# Mutating a helical minibinder against an ECF transporter ATPase

A phenylalanine sits in a loop among isoleucines, marking a greasy patch on the target, the energy-coupling factor (ECF) transport system ATP-binding protein from Hydrogenoanaerobacterium. The binder is a helical miniprotein of 75 residues.

Target sequence: MDLLTAVEVTQLCLSYGERDVFSDISFRVNFGDIIGISGKSGCGKSSLLHCLCGIIPRFIPANIKGTVKIMGCDLAQMSLAEISTKIGLVGQNPETQVFMPTVEDEIAFGLENMCIAPVEIEQRIDWALDCVGMNGHRKTKPALLSGGQKQLIALACALSMDASIFLFDEPLAFVDEEGRKKLLPIIKNLAQDGKVVIMVDHMSENLQICNSIIGLENGTAKEHFNDTYTARY

Starting binder: SDMVEALKKNVEKYIKMLEEKIKQGKASPLAKYIYETLKKLYKMVLSIKSNISLIFKLLQAVEYQSEQENAIKSL

Here is the predicted structure of the unmutated complex.
Amino acid sequence: MDLLTAVEVTQLCLSYGERDVFSDISFRVNFGDIIGISGKSGCGKSSLLHCLCGIIPRFIPANIKGTVKIMGCDLAQMSLAEISTKIGLVGQNPETQVFMPTVEDEIAFGLENMCIAPVEIEQRIDWALDCVGMNGHRKTKPALLSGGQKQLIALACALSMDASIFLFDEPLAFVDEEGRKKLLPIIKNLAQDGKVVIMVDHMSENLQICNSIIGLENGTAKEHFNDTYTARY
Amino acid sequence: SDMVEALKKNVEKYIKMLEEKIKQGKASPLAKYIYETLKKLYKMVLSIKSNISLIFKLLQAVEYQSEQENAIKSL
């Protein structure tokens, strides 16, 4: 089994001016892992994910210390193209993540920005939709999709970009039980296919698929390995 | 909050950059669409906070266009 670390966080500290969000966060994530980040609302869980994909500090300026390494490379030294083809973020609110006229336009958005050839764009759209079970919705207007279906399209966007690391920020928050039953197995399958999953949630039920939990409390982190975690889902 | 204010200042920088490209006739249809969308989001503080993921996607697209332009000139 390859023991290559996909994500390595070392003594990460985040503040805005003099307001500390968290300090001294360290952990490692290997390929095939599903890591949960738990904690109370407002404790910095989303900010941690934003640090892992470069939104902080690149698009949200802040004071950051420590290092984040992605597949051995310092995140601070990676280009946007390198980040976008390795890391995908699925946010909390379906209504604010998909906004193009059709599903195919939504998936094509990032690929066109990368100047991917039209024939390859078509192949990646088909493949990504197949991965999330949304083949029949290629021409559908996103406004007609359920919240769960919109989350699946957001995931398809990241898959089409060839991401290996998937960050989920409370992906079930606005999703009904039917969407939850469809989304959770797909998330688990990413790790079974050798990808990385890092998932933020405040509800322990949603983190049952994780092999490890990092609790974020009072600005610090404590890792708990779940030896009894179930593979069901 | 401090996070929202920091993001708002950065979004304003990107809006000004896109506005200059549009004035010079150098903006693609996609760049014009991003510009109009960012302007709408910028007008309302609550829209910025609730749309961080969308704003990131849009700003990332703007930076990709800049990287592509520089790469072409370097060849």

Every structure and change in binding below is predicted, not measured.

## 1. Position 56

With leucine in place of Phe56, in the binder's third helix, the design ranks far higher. The starting binder has no reliable placement, whereas this one settles with Leu56 against target Ile55, Phe59 and Ile60. Leucine plausibly suits that nonpolar loop, though there is no earlier pose to show what hampers phenylalanine in the starting sequence. This becomes the running best.

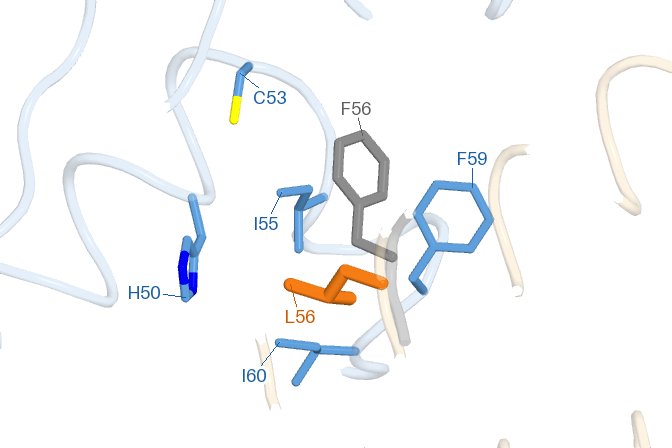
Leucine (orange) in place of Phe56 (gray), with target residues including Ile55, Phe59 and Ile60 (blue). Only one of the repeated predictions is pictured each time, with dashes for its possible hydrogen bonds; only those that persist from model to model count as bonds in the text.

## 2. Positions 2 and 10

Methionine in place of Asp2 and valine in place of Asn10, both in the first helix, weaken predicted binding. Met2 lies against target Tyr16 and Arg19 but cannot keep aspartate's salt bridge to Arg19. Val10 still meets target Pro61, without asparagine's hydrogen bond to the Phe59 backbone. Either polar loss could contribute, and neither mutation is kept.

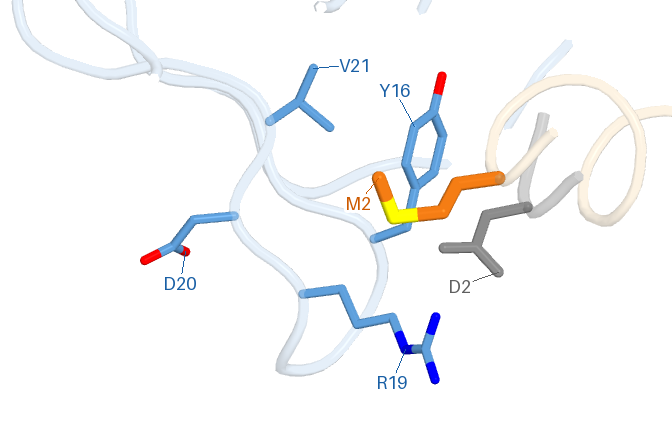
Methionine in place of Asp2, near target Tyr16 and Arg19.

## 3. Positions 2, 50, 51 and 68

This design has glutamate in place of both Asp2 and Ser50, glycine in place of Asn51 and arginine in place of Gln68. It ranks lower and is set aside. Glu2 preserves the salt bridge, Glu50 hydrogen-bonds through its backbone to target Thr96, and position 51 still only grazes that threonine. Arg68 trades a hydrogen bond to the target's Asn113 backbone for contact with Cys115, one possible source of the decline.

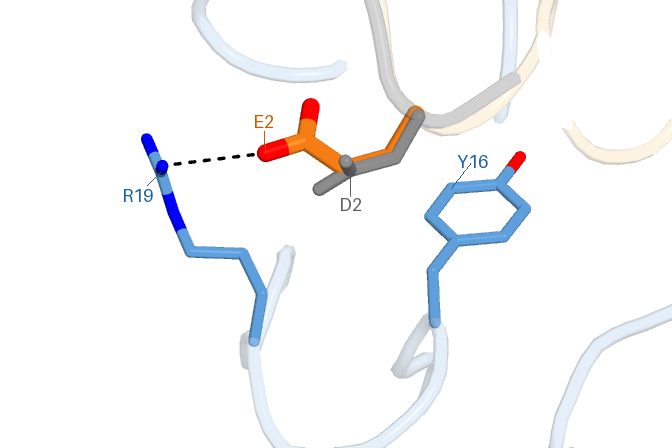
Glutamate in place of Asp2, near target Tyr16 and Arg19.

## 4. Positions 64 and 67

Lysine in place of Tyr64 and arginine in place of Glu67 make predicted binding far weaker. In the running best, which stands, Tyr64 rests on target Leu80, Ala81, Asn113 and Met114 and hydrogen-bonds to Ser84, while the binder's Glu67 pairs with target Arg58. The variant cannot be placed reliably. Positive charge facing that arginine is a plausible cause.

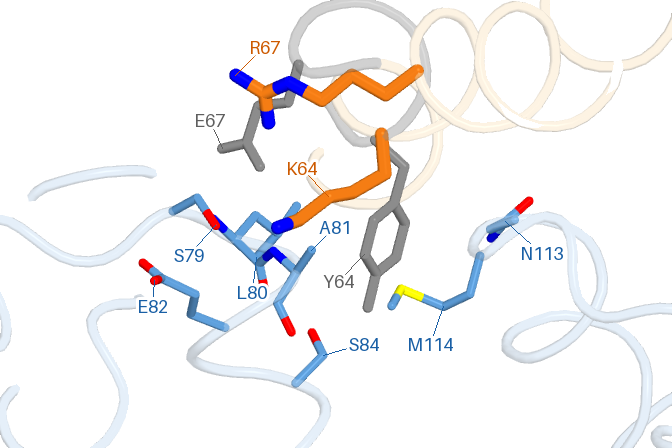
Lysine in place of Tyr64 and arginine in place of Glu67, overlaid on the earlier pose beside target Leu80, Ala81 and Ser84.

## 5. Positions 64 and 67 again

With arginine in place of Tyr64 and aspartate in place of Glu67, the design ranks far lower. Arg64 keeps the hydrogen bond to target Ser84 but leaves Ala81 and Met114. Asp67 has glutamate's charge yet holds no lasting contact, suggesting it is too short to reach target Arg58. Both mutations are dropped.

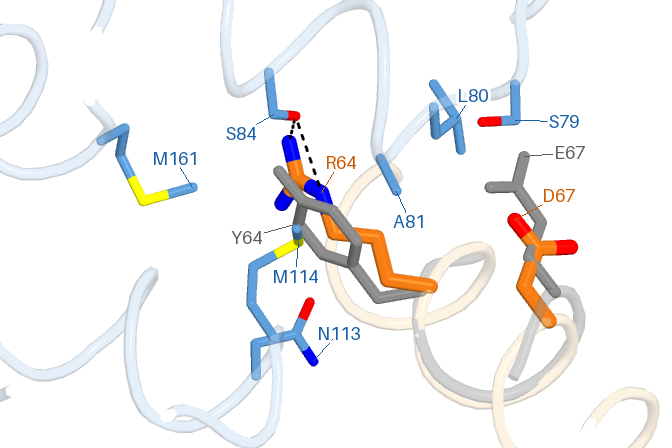
Arginine in place of Tyr64 and aspartate in place of Glu67, with target Leu80, Ser84 and Asn113.

## 6. Position 57

Tryptophan in place of Lys57 gives much weaker predicted binding and no dependable pose. Lys57 forms a salt bridge with target Glu106 while lying against Phe109. A bulky, neutral ring cannot supply that charge and may crowd the site, so lysine stays.

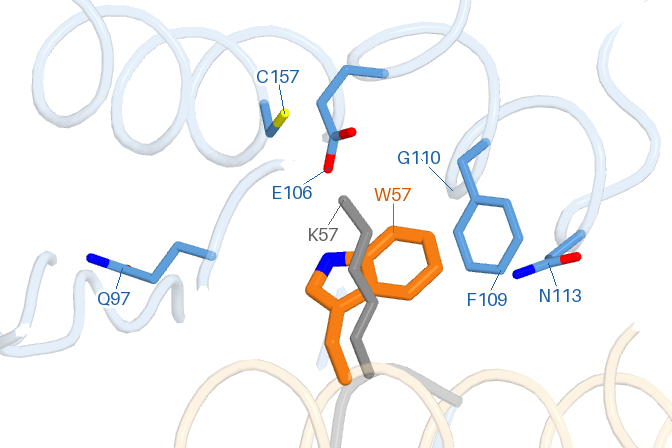
Tryptophan in place of Lys57, overlaid on the earlier pose beside target Glu106 and Phe109.

## 7. Positions 3, 53 and 60

Glutamate in place of Met3, alanine in place of Ser53 and isoleucine in place of Gln60 together strengthen predicted binding. Where Met3 simply leans on target Tyr16, His50 and Ile60, Glu3 hydrogen-bonds to target Ser47 and His50. Ala53 touches target Gln97 more lightly than serine does. The binder's Ile60 inherits glutamine's contacts with target Phe59 and Leu80, probably a better match for their nonpolar surfaces. All three mutations enter the running best, their separate contributions unresolved.

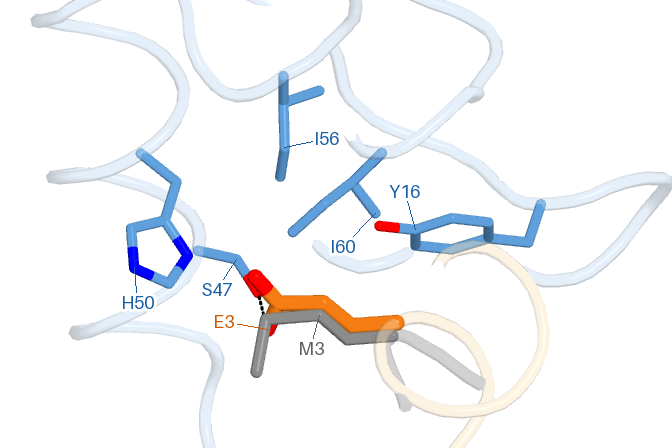
Glutamate in place of Met3, with target Ser47, His50 and Ile60.

## 8. Positions 10, 33, 51 and 56

Next come glutamate in place of Asn10, arginine in place of Tyr33, glycine in place of Asn51 and phenylalanine in place of Leu56. The design ranks higher, and all four carry forward.

In the second helix, Arg33 extends tyrosine's contact with target Phe99 to Met100 and Pro101, and hydrogen-bonds to the Phe99 backbone. Phe56 gives up target Ile60 but reaches Cys53 and Gly54. Glu10 rests on target Phe59 without the earlier hydrogen bond, and Gly51 remains marginal. No single mutation can take the credit, but the starting phenylalanine evidently can be accommodated in this altered sequence.

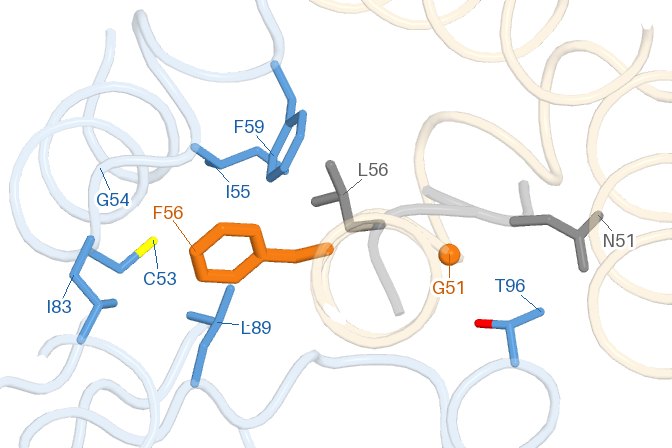
Phenylalanine in place of Leu56 and glycine in place of Asn51, with target Cys53, Ile55, Phe59 and Thr96.

## 9. Positions 6 and 54

With serine in place of Ala6 and phenylalanine in place of Leu54, predicted binding is far weaker and the pose becomes uncertain. Ala6 only skims target Ile60 and Pro61, whereas Leu54 nestles against target Thr96, Gln97 and Phe99. A larger ring may not fit that loop, although serine could share the blame. The running best is unchanged.

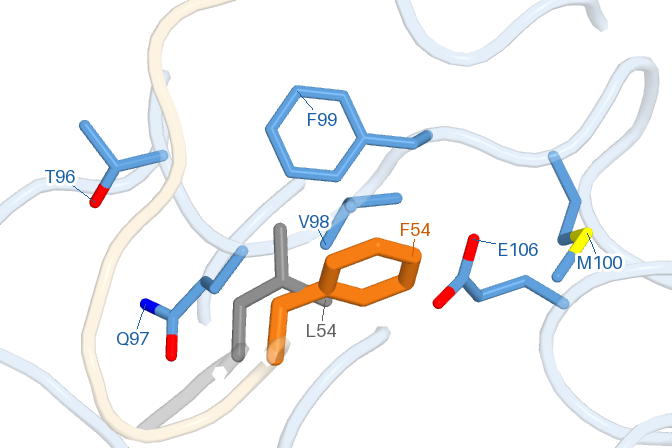
Phenylalanine in place of Leu54, with target Thr96, Gln97 and Phe99.

## 10. Positions 3, 56 and 61

A design with methionine in place of Glu3, valine in place of Phe56 and tyrosine in place of Ala61 ranks lower. Met3 forfeits the hydrogen bonds to target Ser47 and His50, and the smaller Val56 no longer reaches target Cys53 or Gly54. Tyr61 keeps target Phe109 and adds Asn113, apparently without compensating. None is retained.

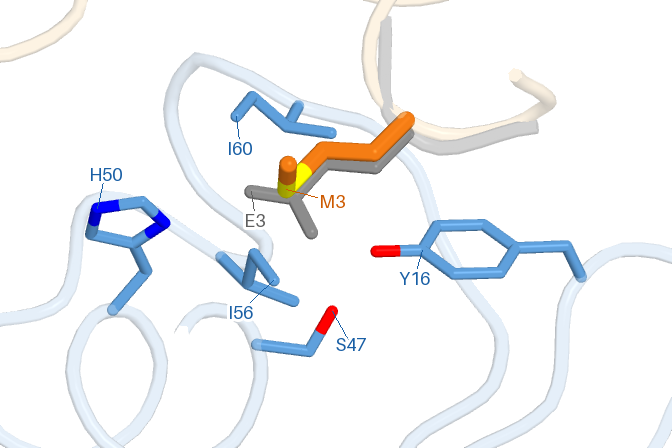
Methionine in place of Glu3, with target Tyr16, Ser47 and His50.

## 11. Position 3

On its own, methionine in place of Glu3 weakens predicted binding. It retains target Tyr16 and Ile60 but loses Ser47, His50 and Ile56. This isolates the benefit of glutamate, which stays: its carboxylate likely suits the serine hydroxyl and histidine ring better than a nonpolar chain does.

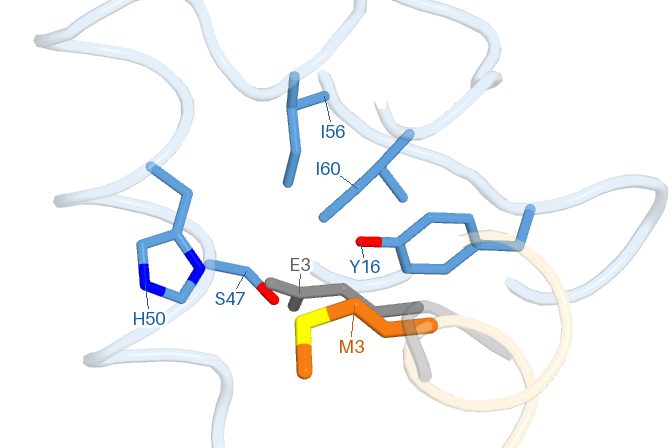
Methionine in place of Glu3, with target Ser47, His50, Ile56 and Ile60.

## 12. Positions 10, 56 and 58

Methionine in place of Glu10, leucine in place of Phe56 and tyrosine in place of Leu58 yield a design that ranks far lower. Met10 adds target Pro61, but Leu56 loses target Cys53 and Gly54, and Tyr58 keeps target Phe109 while leaving Phe99. The binder's Arg33 also loses its hydrogen bond, suggesting a disturbed fit along the target's Phe99 loop. All three are discarded.

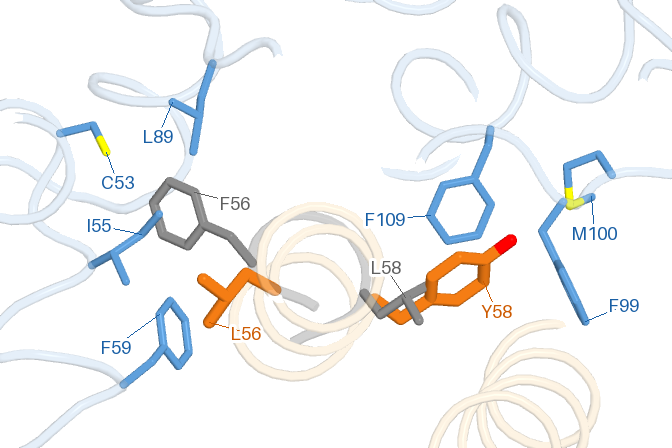
Leucine in place of Phe56 and tyrosine in place of Leu58, with target Ile55, Phe59, Phe99 and Phe109.

## 13. Positions 3, 30, 56 and 64

The mutations are phenylalanine in place of Glu3, valine in place of Leu30, methionine in place of Phe56 and glutamine in place of Tyr64. Predicted binding is weaker, so the running best holds. Phe3 cannot make glutamate's hydrogen bonds, Val30 loses target Met100, and Met56 loses target Cys53 and Gly54. Gln64 merely brushes the surface that tyrosine covers. The cost may be spread among them.

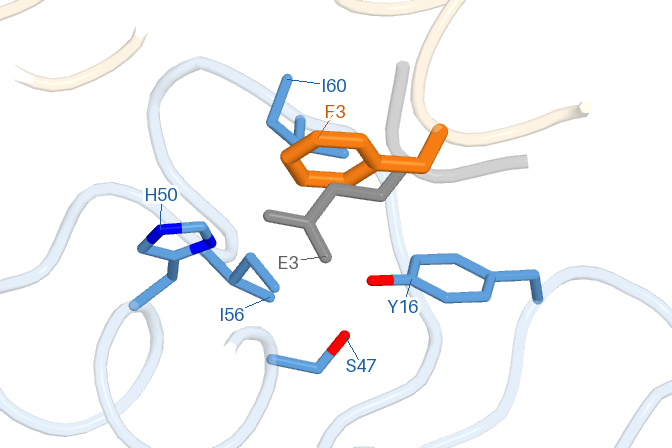
Phenylalanine in place of Glu3, with target Tyr16, Ser47 and His50.

## 14. Positions 51, 53, 57 and 61

With serine in place of both Gly51 and Ala53, arginine in place of Lys57 and glycine in place of Ala61, the design ranks far lower and is dropped. Ser51 changes little, Ser53 hydrogen-bonds to target Gln97, and Arg57 keeps the salt bridge while adding bonds to the target backbone. Those gains do not explain the result. Gly61 loses target Phe109 and may loosen the third helix, while the binder's Arg33 again loses its hydrogen bond.

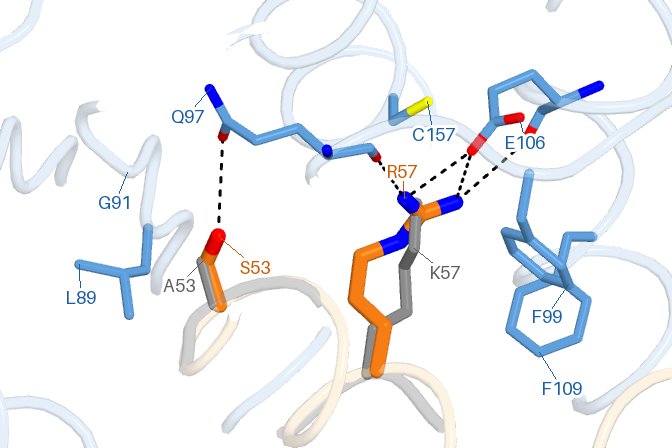
Arginine in place of Lys57 and serine in place of Ala53, with target Leu89, Gln97 and Glu106.

## 15. Positions 30 and 64

Isoleucine in place of Leu30 and leucine in place of Tyr64 give stronger predicted binding. Ile30 keeps the same target partners, Met100 and Phe109, while Leu64 retains only target Ala81, so direct contacts do not account for the gain. Nearby, the binder's Gln65 and Gln68 gain hydrogen bonds to target Asn113; perhaps the smaller leucine lets this end of the helix settle differently. Both mutations join the running best.

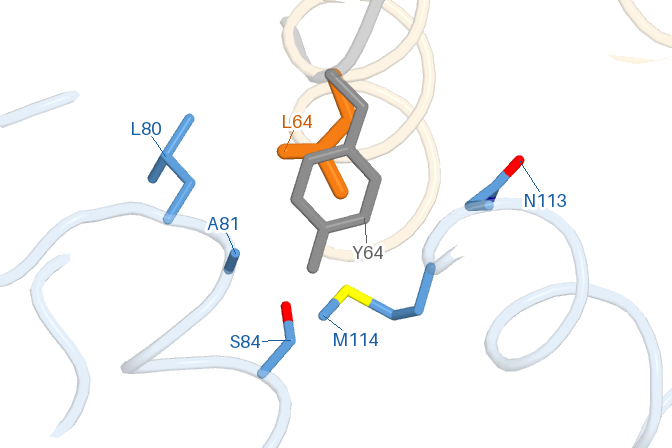
Leucine in place of Tyr64, with target Leu80, Ala81 and Asn113.

## 16. Positions 52 and 60

Tryptophan in place of Ile52 and methionine in place of the binder's Ile60 leave predicted binding about the same. Whereas Ile52 meets target His50, Trp52 also spreads over target Leu49, Cys53, Ile55 and Leu89 and hydrogen-bonds to Asp169. Met60 keeps target Leu80 but loses Phe59. The effects may cancel, or both may be small. Neither mutation is adopted.

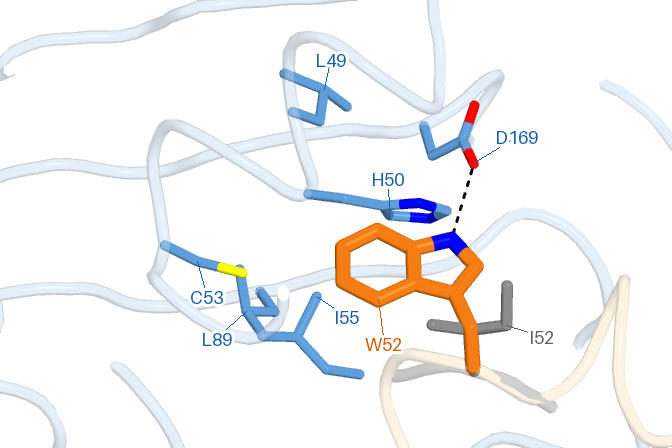
Tryptophan in place of Ile52, with target His50, Leu89 and Asp169.

## 17. Positions 3, 34 and 60

With asparagine in place of Glu3, tyrosine in place of Ile34 and methionine in place of Ile60, the binder ranks far lower and has no trustworthy pose. Asparagine may fall short of glutamate's partners, target Ser47 and His50, and tyrosine may crowd target Phe109, where Ile34 sits. Methionine could also lose target Phe59 again. These possibilities cannot be separated, and the running best stands.

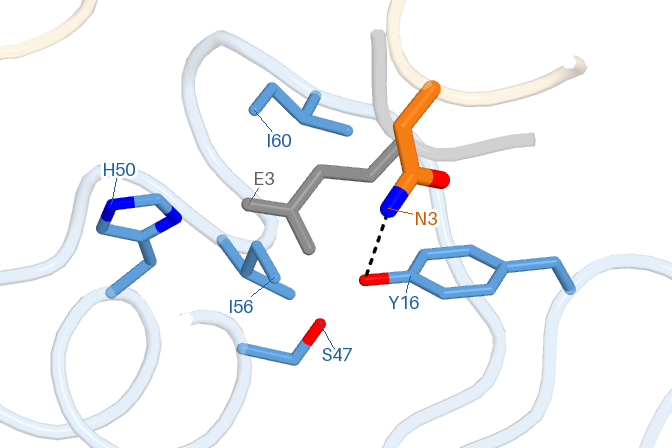
Asparagine in place of Glu3, with target Ser47 and His50.

## What this target wants from a binder

Design 15 is the best overall, ranking far higher than the start with a confidently predicted interface. It carries Glu3, Glu10, Ile30, Arg33, Gly51, Ala53, Ile60 and Leu64, with the original Phe56 restored.

Final binder: SDEVEALKKEVEKYIKMLEEKIKQGKASPIAKRIYETLKKLYKMVLSIKSGIALIFKLLIAVELQSEQENAIKSL

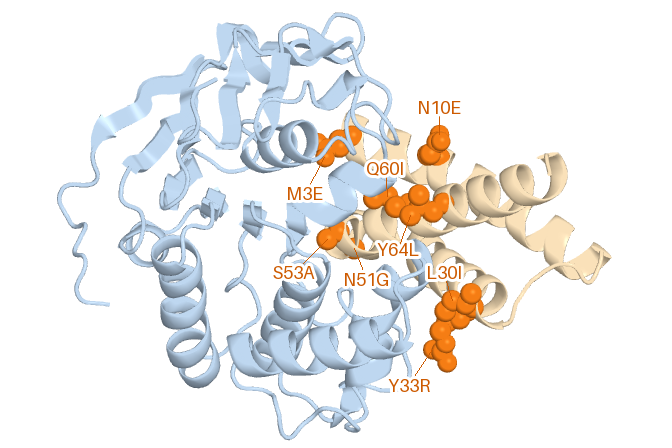
The final complex, with the target pale blue, the binder pale orange and side chains that differ from the start as orange spheres.

The predictions favor a largely nonpolar face on the third helix: Phe56 and Ile60 against the target's Phe59 loop, and Leu54, Leu58 and Ala61 along the target's Phe99 and Phe109. The second helix supports this with Ile30, Ile34 and Arg33. At binder position 64, leucine appears in the best combination, whereas lysine, arginine and glutamine appear only in lower-ranking ones.

Around that face, they favor matched polar partners: Asp2 for target Arg19, Glu3 for target Ser47 and His50, Lys57 for target Glu106, and Gln65 and Gln68 for target Asn113. Glu3 and Lys57 have the clearest support, from single mutations.

They disfavor methionine at binder position 3 and tryptophan at 57. Less certainly, because the mutations come in groups, they disfavor aromatic rings at 34, 54 and 58, glycine at 61, and replacing Glu67. Extra contacts alone do not ensure stronger predicted binding.